# Mutating a nanobody against a PEP-CTERM protein

The target was a PEP-CTERM sorting domain-containing protein from Oxalobacteraceae.

Target sequence: MKKLPILLAGLTMLGSAHATVYQFDFTAKIQEMVEFSPLTFTGGAVASSTLSGSLVSVGDNITGHFSYDTETGLFSSAGGSAMYAAPAAQNSLDASIGGNSIGLSDTTYSSTNVQVANNATMLGGADGFGIANVSANAFASQMMALSFFDKSGQIFNASAMPGELDFSGFNQSSFYYTYSSTATHAMMGANGALTSITVTEVPVPVPEPETYAMLLAGLMALGWKARRR

Starting nanobody, numbered sequentially along the chain: QVQLQESGGGLVQPGGSLRLSCAASGGSSSFYLMSWVRQAPGEGREWVSSIFGNSGATFYADSVKGRFTIARDNVKNTLYLLMDSLKSDDTAVYYCAKGDFSKGGKGIVHWGQGTQVTVSS

Predicted complex (target, then binder):
């Protein structure tokens, strides 16, 4: 009651963060594929695979979209490289191969993380930007990822989460897709070469959760006052 | 050609930890799979874990998931297996293996010499 101004002040103090989300469309082409069966310890390069439930073939076109949230929390860092992952982050990566969406349905886990490298020792001093989705359901796990490298190490001056990137500065780029059966652990891997990447939209402010809380608090205060009469 | 040398095996008590290393030399393919495979006396080979060298995607057998971690250092060209919460059933010779798939068809699998891990109860 007398602490309502403190609650509103607390909401105001909490509620001023604005996430910035950058979004891109990309195209790529499958260059190489492998299958591996761990039960028989056999495998090799393949021209195509149906392991994922859809036909994926060397030469297939990839189309996709990714976004990264500059407010994604730091998960780990070492050697000039940092990984950013948080459950609430608005990172995304999705793609279609040969016109078929490769997202898993009914996922029990899905996380999209960002990696930033500035002169990273594990990369031989290169700069890098990567985004990956790791997901699983009852029947499978998979990963899809984009990676961008500059061997000269001249893109970044820190491994902090970047603002809007100009991807034309990177001199190596790849798309990766891997799928594994939960039952057999049979796995498929595919590499793709990027053919284009473009900005899809300008970042917009995301409504803060406190906005709905302030609206609800206002409505409840009006209703509470009416009842007392 | 590809040469693989394991190290880091030894005798450990149940619940203990070990780190295995596999130093790799030779080979130039960017599209490959590296694996740990183990063999207990009188048993067939058992797949333990794999990692794709290009993407870093990792895979584990059910018997070791949550206890073992596969990792790779691309600069040092070294594969690791971090083993925690070891059990007597983990006693085996552990082999590093590399499949080079970039040339099409079924790739050649290269094997190391193995390193003994013994978990005494």
């Amino acid at each position: 009651m007398k602490k309502l101004p403190i609650l509103l002040a607390g909401l105001t103090m909490l509620g001023s963060a604005h996430a910035t989300v950058y979004q891109f469309d990309f195209t790529a082409k499958i260059q190489e594929m492998v299958e591996f069966s761990p039960l028989t310890f056999t495998g090799g390069a393949v021209a195509s695979s149906t392991l994922s439930g859809s036909l994926v073939s060397v030469g297939d076109n990839i189309t996709g979209h990714f976004s990264y949230d500059t407010e994604t929390g730091l998960f780990s860092s070492a050697g000039g490289s940092a990984m950013y992952a948080a459950p609430a982050a608005q990172n995304s990566l999705d793609a279609s191969i040969g016109g078929n969406s490769i997202g898993l349905s009914d996922t029990t886990y899905s996380s999209t993380n960002v990696q930033v490298a500035n002169n990273a020792t594990m990369l031989g001093g290169a700069d890098g930007f990567g985004i990956a989705n790791v997901s699983a359901n009852a029947f499978a796990s998979q990963m899809m990822a984009l990676s961008f490298f500059d061997k000269s190490g001249q893109i970044f001056n820190a491994s902090a989460m970047p603002g809007e990137l100009d991807f034309s500065g990177f001199n190596q780029s790849s798309f990766y897709y891997t799928y594994s059966s939960t039952a057999t652990h049979a796995m498929m891997g595919a590499n793709g070469a990027l053919t284009s990447i473009t900005v899809t939209e300008v970042p917009v402010p995301v409504p803060e959760p406190e906005t709905y809380a302030m609206l609800l608090a206002g409505l409840m205060a009006l209703g509470w006052k009416a009842r007392r009469r | 050609q590809v040469q693989l040398q394991e190290s880091g095996g030894g005798l450990v008590q149940p619940g203990g930890s070990l780190r295995l290393s596999c130093a790799a030399s030779g080979g130039s393919s960017s599209f490959y799979l590296m694996s740990w495979v183990r063999q207990a006396p009188g048993e067939g080979r058992e797949w333990v874990s794999s990692i794709f060298g290009n993407s870093g995607a990792t895979f584990y057998a059910d018997s070791v998931k949550g206890r073992f971690t596969i990792a790779r250092d691309n600069v040092k060209n070294t594969l690791y297996l971090l083993m925690d919460s070891l059990k007597s059933d983990d006693t085996a010779v552990y082999y590093c293996a590399k499949g080079d798939f970039s040339k099409g068809g079924k790739g050649i699998v290269h094997w190391g010499q193995g390193t003994q891990v013994t978990v005494s109860s």

All structures and mutation effects here came from computation, not from experiment.

Trial 1. With the starting design as the baseline, Ser35Tyr + Phe52Trp + Gly105Ile sharply lowered predicted affinity. Ser35 in CDR1 had rested against the target's Phe41, Phe52 in CDR2 had covered its Val34, Thr178 and Gly189, and Gly105 in CDR3 had shared a backbone hydrogen bond with its Ala45. Every replacement was larger, so crowding was plausible, but the variant could not be placed reliably on the target.

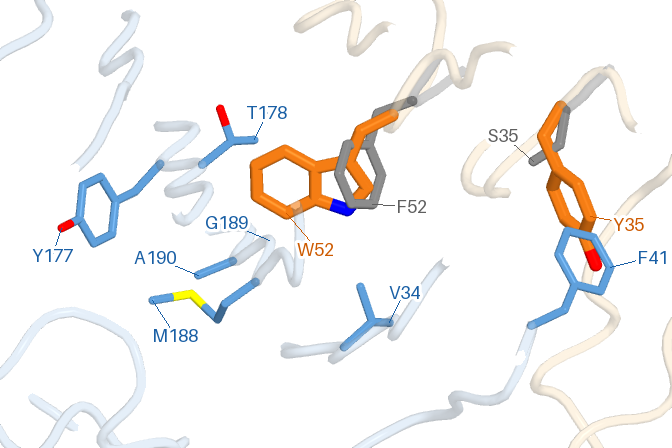
Phe52Trp and Ser35Tyr overlaid on the earlier pose near target Val34, Phe41 and Thr178, with old side chains gray, new ones orange and target residues blue. Each close-up shows one of several predicted models, with close polar atoms joined by dashes; the text follows the consensus of the predictions, so the two can differ.

Trial 2. Modelled engagement of the target by the Phe31Ile + Asn54Arg variant intensified. In CDR1, the smaller Ile31 kept the target's Glu32, Val34 and Asn191 but released Met33 and Gly189. In CDR2, Arg54 stayed against target Tyr176 without the old hydrogen bond to Asn191. The binder's Ser30 gained a hydrogen bond to target Glu32, its Ser50 reached target Met187, and packing around target Phe41 was redistributed. Neither mutation could be credited alone, and both entered the best design so far.

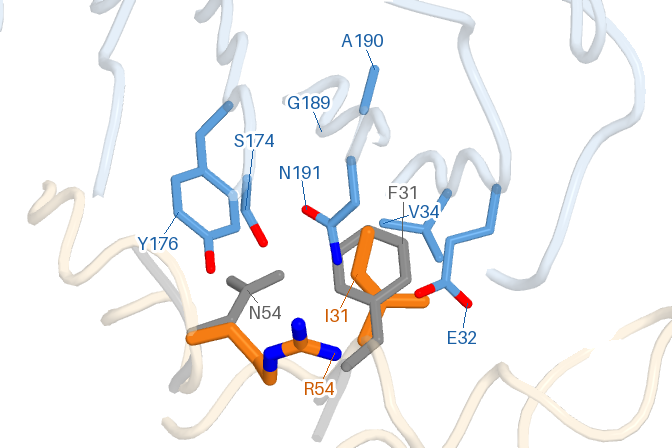
Phe31Ile and Asn54Arg beside target Glu32, Val34, Tyr176 and Asn191.

Trial 3. When Leu33Phe was applied to that design, predicted binding went down. Leu33 in CDR1 had touched the target's Phe36 and Met187, whereas phenylalanine reached only Phe36. New contacts elsewhere, including a salt bridge from binder Arg54 to target Glu32, did not compensate. A rigid ring may have fitted this hydrophobic spot less well than an aliphatic chain.

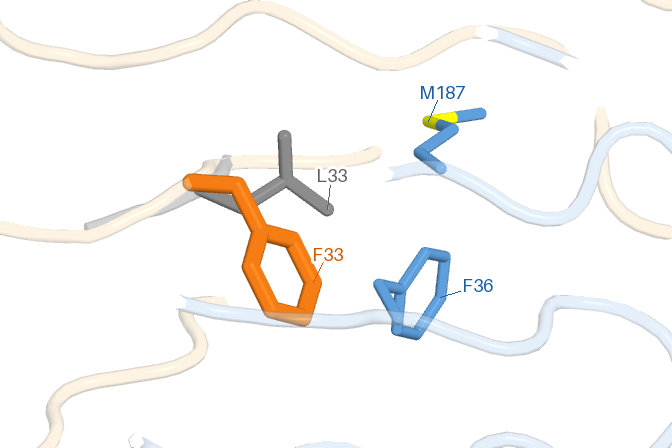
Leu33Phe beside target Phe36 and Met187.

Trial 4. Predicted binding after Arg54His + Phe101Tyr + Gly107Ser was greatly reduced. His54 still lay against target Tyr176. In CDR3, Tyr101 kept the target's Val34 and Gly44 but lost Gly43, while Ser107 replaced a backbone-to-backbone hydrogen bond with another bond to that same Gly43 backbone. Framework Trp47 also lost target Phe41. These modest changes did not readily explain so large a drop.

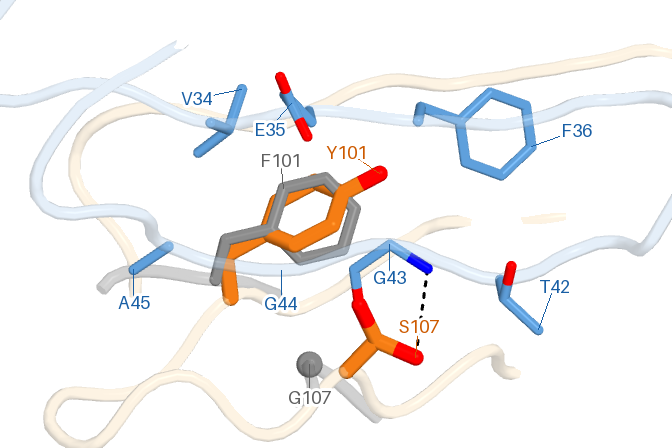
Phe101Tyr and Gly107Ser near target Val34, Gly43 and Gly44.

Trial 5. In short, the prediction for Ser30Asp + Ser55Val was much worse. Ser30 in CDR1 had hydrogen-bonded to target Glu32, and Ser55 in CDR2 had sat against target Tyr176. Aspartate would bring a negative charge close to the glutamate, suggesting repulsion. However, no dependable pose emerged, and the branched valine could also have contributed.

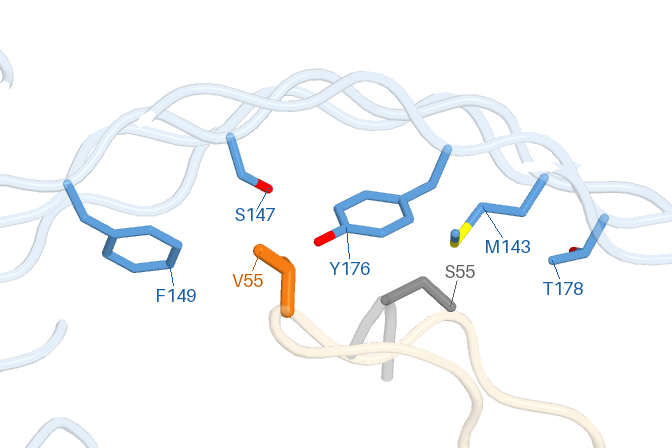
Ser55Val near target Met143, Tyr176 and Thr178.

Trial 6. Relative to the best design so far, Ser55Glu + Ala57Met + Gly104Arg steeply lowered computed affinity. The nanobody adopted a different pose. Position 55 moved from the target's Tyr176 to Asn191, and position 57 left the target's Met143 and Thr178 for the patch around Val34 and Gly189. In CDR3, Gly104 had grazed target Ala45, but arginine found no lasting partner. The longer CDR2 side chains may not have fitted the original arrangement.

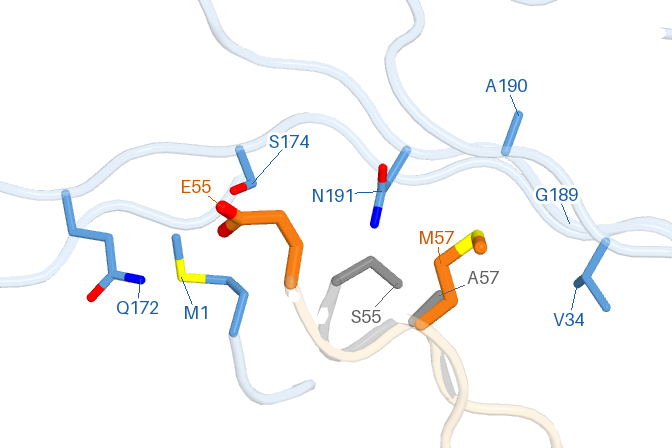
Ala57Met and Ser55Glu near target Val34, Gly189 and Asn191, with the old binder overlaid on the new pose.

Trial 7. Predicted engagement by the Ile31Tyr + Ser35Gln + Phe101Met variant waned severely. Ile31 had contacted the target's Glu32, Val34 and Asn191, Ser35 had brushed its Phe36, and Phe101 had covered its Val34, Gly43 and Gly44. The mutations put larger polar groups near hydrophobic surfaces and removed a flat ring. Without a trustworthy pose, the cause remained open.

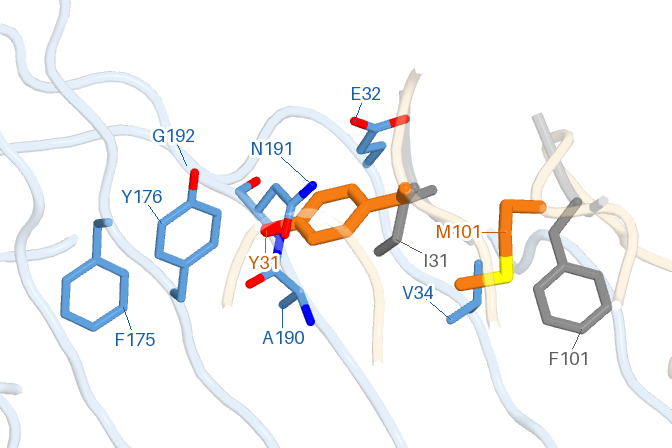
Phe101Met and Ile31Tyr overlaid on the earlier pose near target Glu32, Val34 and Asn191.

Trial 8. With Ala57Tyr + Gly107His applied, expected binding went far down. Ala57 had nestled against the target's Met143 and Thr178, and Gly107 had bonded backbone to backbone with its Gly43. Tiny residues allow chains to approach closely, so the rings may have held the surfaces apart, although the model offered no convincing placement to check this against.

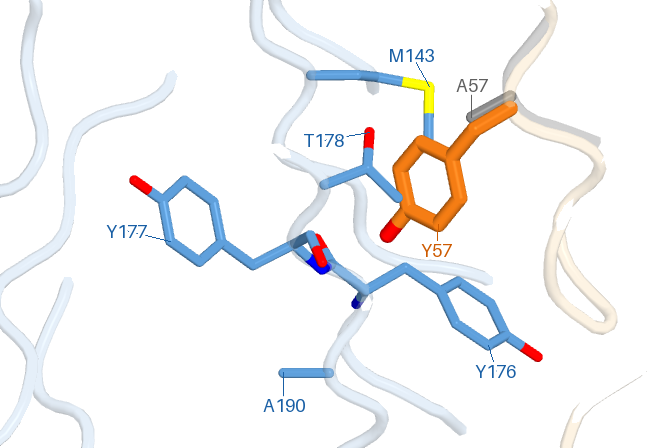
Ala57Tyr overlaid on the earlier pose near target Met143, Tyr176 and Thr178.

Trial 9. Modelled binding after Gly105Ala was essentially unchanged. The backbone hydrogen bond to target Ala45 disappeared, and the binder's Trp47 and Ser50 lost touch with target Met187. That hydrogen bond therefore seemed dispensable in this setting. Alanine brought no advantage either, and glycine stayed.

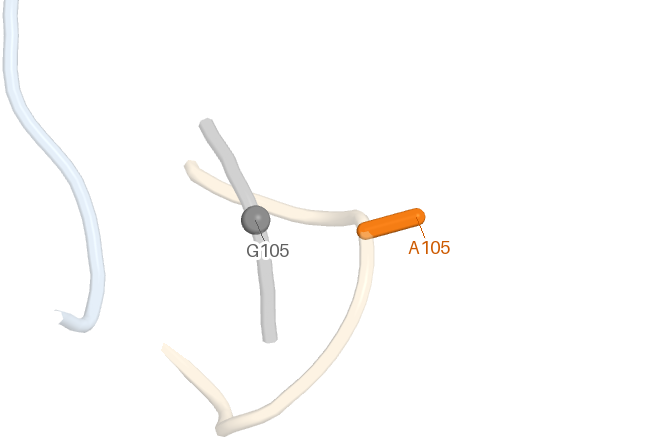
Gly105Ala, with no target residue close enough to draw.

Trial 10. The computed verdict on Leu33Phe + Ser50Leu + Gly105Ile was much worse. Leu33 and CDR2's Ser50 had both leaned on target Met187, so enlarging them together might have overfilled that space, while Gly105 had bonded to target Ala45. The variant had no reliable pose. Leu33Phe had already been unfavorable alone, but the contributions of the other mutations could not be separated.

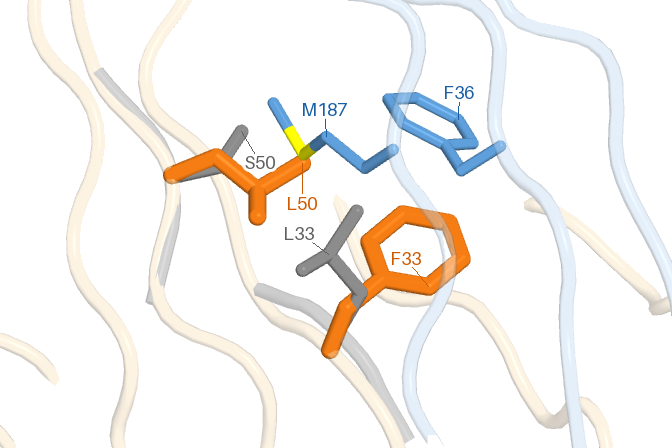
Leu33Phe and Ser50Leu overlaid on the earlier pose beside target Phe36 and Met187.

Trial 11. Against the best design so far, still that of trial 2, Leu33Ile raised predicted affinity. Isoleucine kept target Phe36 and gave up Met187, while the binder's Phe52 gained target Met188 and its Phe59 gained target Thr178. Phenylalanine at position 33 had also lost Met187, so that contact could not explain their opposite outcomes. Isoleucine, which branches closer to the backbone than leucine, perhaps let neighboring side chains settle better. It was carried forward.

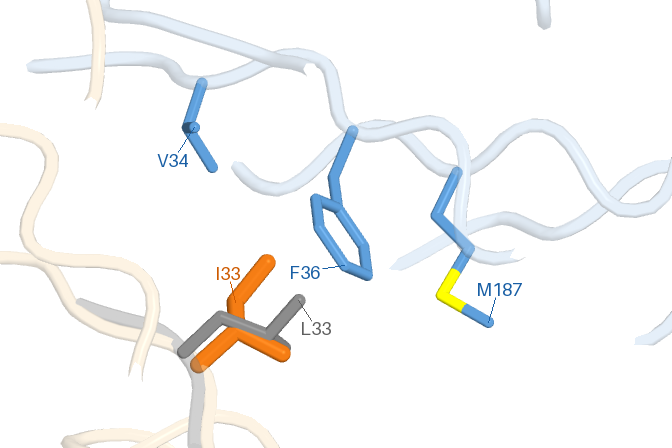
Leu33Ile beside target Val34, Phe36 and Met187.

Trial 12. Modelled engagement by the Ser28Thr variant persisted at about the same level. Neither residue at this CDR1 position made a stable contact with the target, so the added methyl group presumably had nothing to rest against. The mutation was not adopted in this trial.

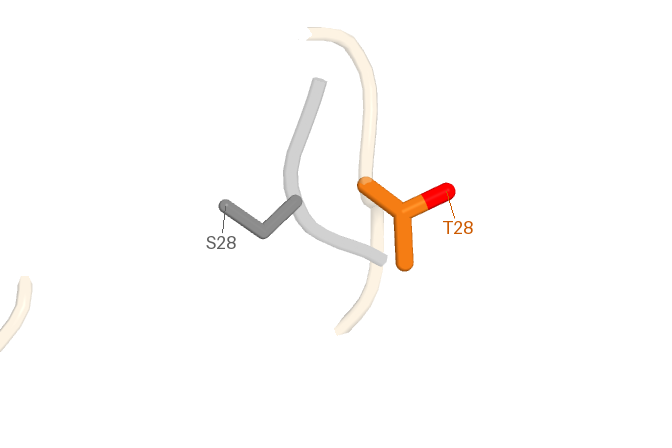
Ser28Thr, with no target residue within drawing range.

Trial 13. When Phe101Val + Gly107Tyr was applied, predicted binding went down. Phe101 had spanned the target's Val34, Phe36, Gly43 and Gly44, but valine reached only Gly44. Tyr107 covered much of the vacated surface, yet lacked glycine's backbone hydrogen bond to target Gly43, and binder Trp47 lost target Phe41. A ring supplied from elsewhere in CDR3 apparently could not replace the original arrangement.

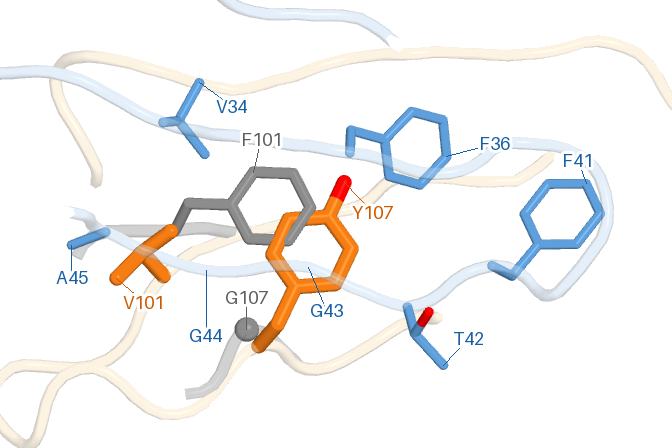
Phe101Val and Gly107Tyr near target Val34, Phe36, Gly43 and Gly44.

Trial 14. Computed binding after Ser50Ile was about the same. Isoleucine retained target Met187 and added Phe36 and Pro38, chemically suitable neighbors for a hydrophobic side chain. The binder's Ser35, Ala97 and Val109 regained target Phe41 as Trp47 lost it. The broader packing brought no evident benefit, for reasons the contacts did not reveal, and serine stayed.

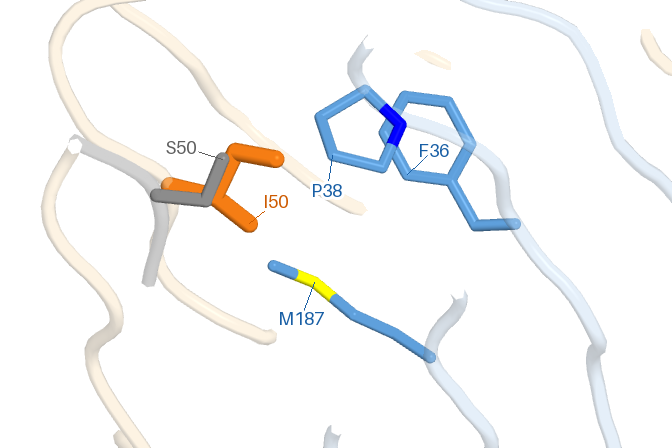
Ser50Ile beside target Phe36, Pro38 and Met187.

Trial 15. In a word, the prediction for Ile31Phe + Arg54Asn + Gly105Ser was neutral. Phe31 extended onto the target's Gly189, Ala190 and Asn191, while binder Phe52 lost target Met188 and Gly189. Asn54 traded arginine's salt bridge with target Glu32 for a hydrogen bond to Asn191, and Ser105 lost glycine's faint touch on target Gly44 and Ala45. These exchanges may have cancelled out, suggesting that the benefit in trial 2 depended on context. The trial 11 design was retained.

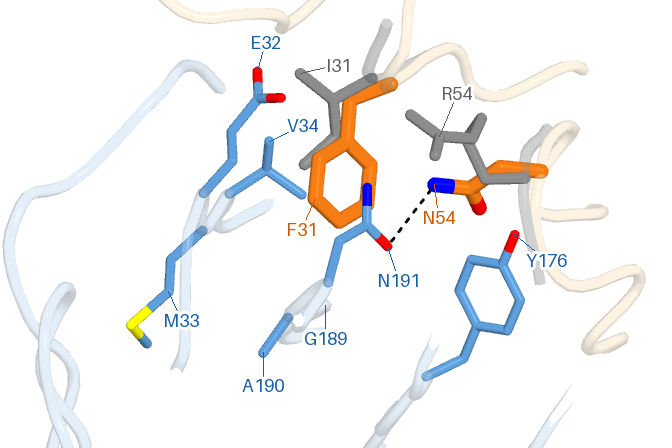
Ile31Phe and Arg54Asn near target Glu32, Tyr176 and Asn191.

Trial 16. Compared with the best design so far, Ser29Ala kept predicted affinity near baseline. This CDR1 position had no persistent target partner before or after, so removing its hydroxyl probably cost the interface nothing. Serine was kept.

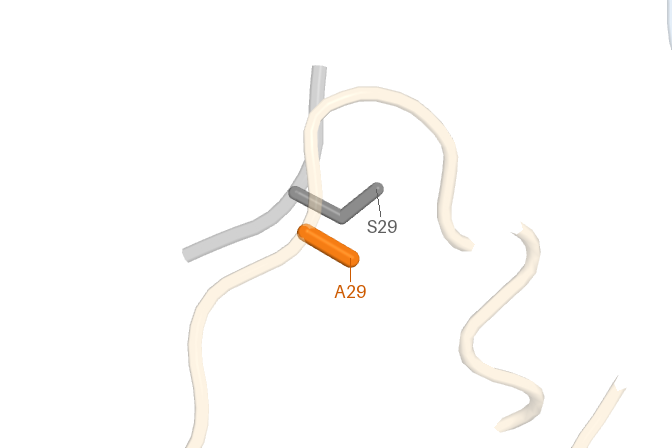
Ser29Ala, with no target residue near enough to show.

Trial 17. Predicted engagement by the Ser28Thr + Gly99Thr + Ser102Pro variant intensified. In CDR3, Thr99 met target Phe36 where glycine had made no regular contact, and Pro102, like serine, only skimmed target Ala45. Thr28 still had no partner. The pose shifted: framework Thr69 hydrogen-bonded to target Arg227, and binder Ser35 and Ala97 regained target Phe41, while Phe52 lost target Met188 and Phe101 lost target Gly43. Since Ser28Thr alone had been neutral, new packing from Thr99 or loop stiffening by proline seemed likelier causes, though neither was isolated. All three were kept.

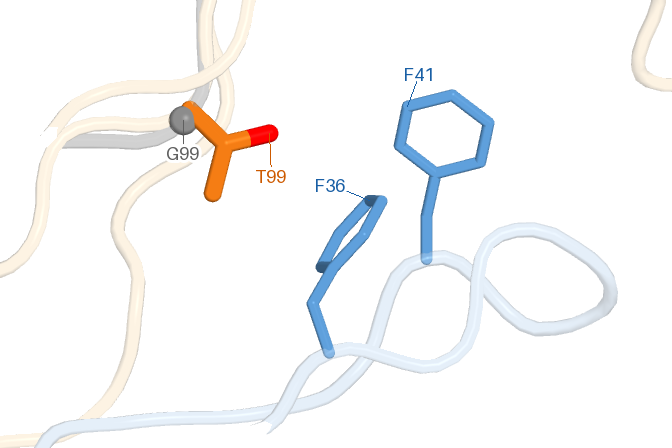
Gly99Thr beside target Phe36 and Phe41.

The best design overall carried Ser28Thr + Phe31Ile + Leu33Ile + Asn54Arg + Gly99Thr + Ser102Pro. It was predicted to bind far better than the start, with a confidently modelled interface.

Final sequence: QVQLQESGGGLVQPGGSLRLSCAASGGTSSIYIMSWVRQAPGEGREWVSSIFGRSGATFYADSVKGRFTIARDNVKNTLYLLMDSLKSDDTAVYYCAKTDFPKGGKGIVHWGQGTQVTVSS

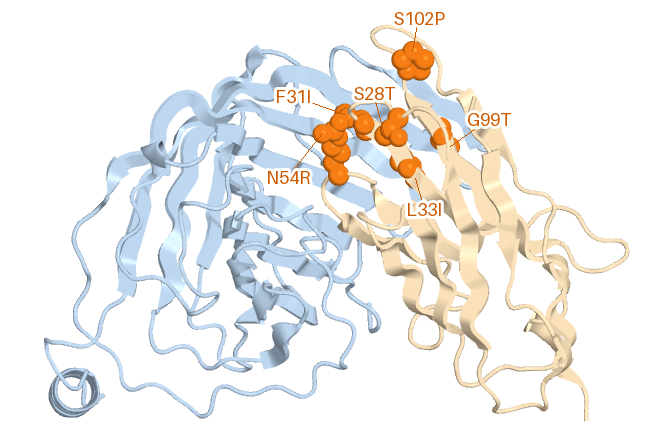
The whole final complex, with the target pale blue, the binder pale orange and side chains that differ from the start as orange spheres.

The predictions favored a mostly hydrophobic binder face laid across the target's strands. The binder's Ile33, Thr99 and Phe101 gathered around target Phe36, while its Ser35, Val37, Trp47, Ala97, Val109 and Trp111 surrounded target Phe41, giving the framework a substantial role. The aromatic Phe52 and Phe59 covered the target's Thr178 and Met187. Hydrogen bonds supplemented this packing, notably from binder Ser30 to target Glu32 and from binder Gly107 to target Gly43.

The clearest preference was at binder position 33, where isoleucine ranked above leucine, and leucine above phenylalanine. Combined mutations pointed more tentatively to a hydrophobic residue at 31, arginine or asparagine at 54, phenylalanine at 101, threonine at 99 with proline at 102, and small residues at 35, 55, 57 and 107. Positions 28, 29 and 105 tolerated small substitutions, and 50 accepted isoleucine. The predictions argued against enlarging several closely packed residues at once and, less certainly, against placing an acid beside target Glu32. They appeared to reward a close fit more than extra contact alone.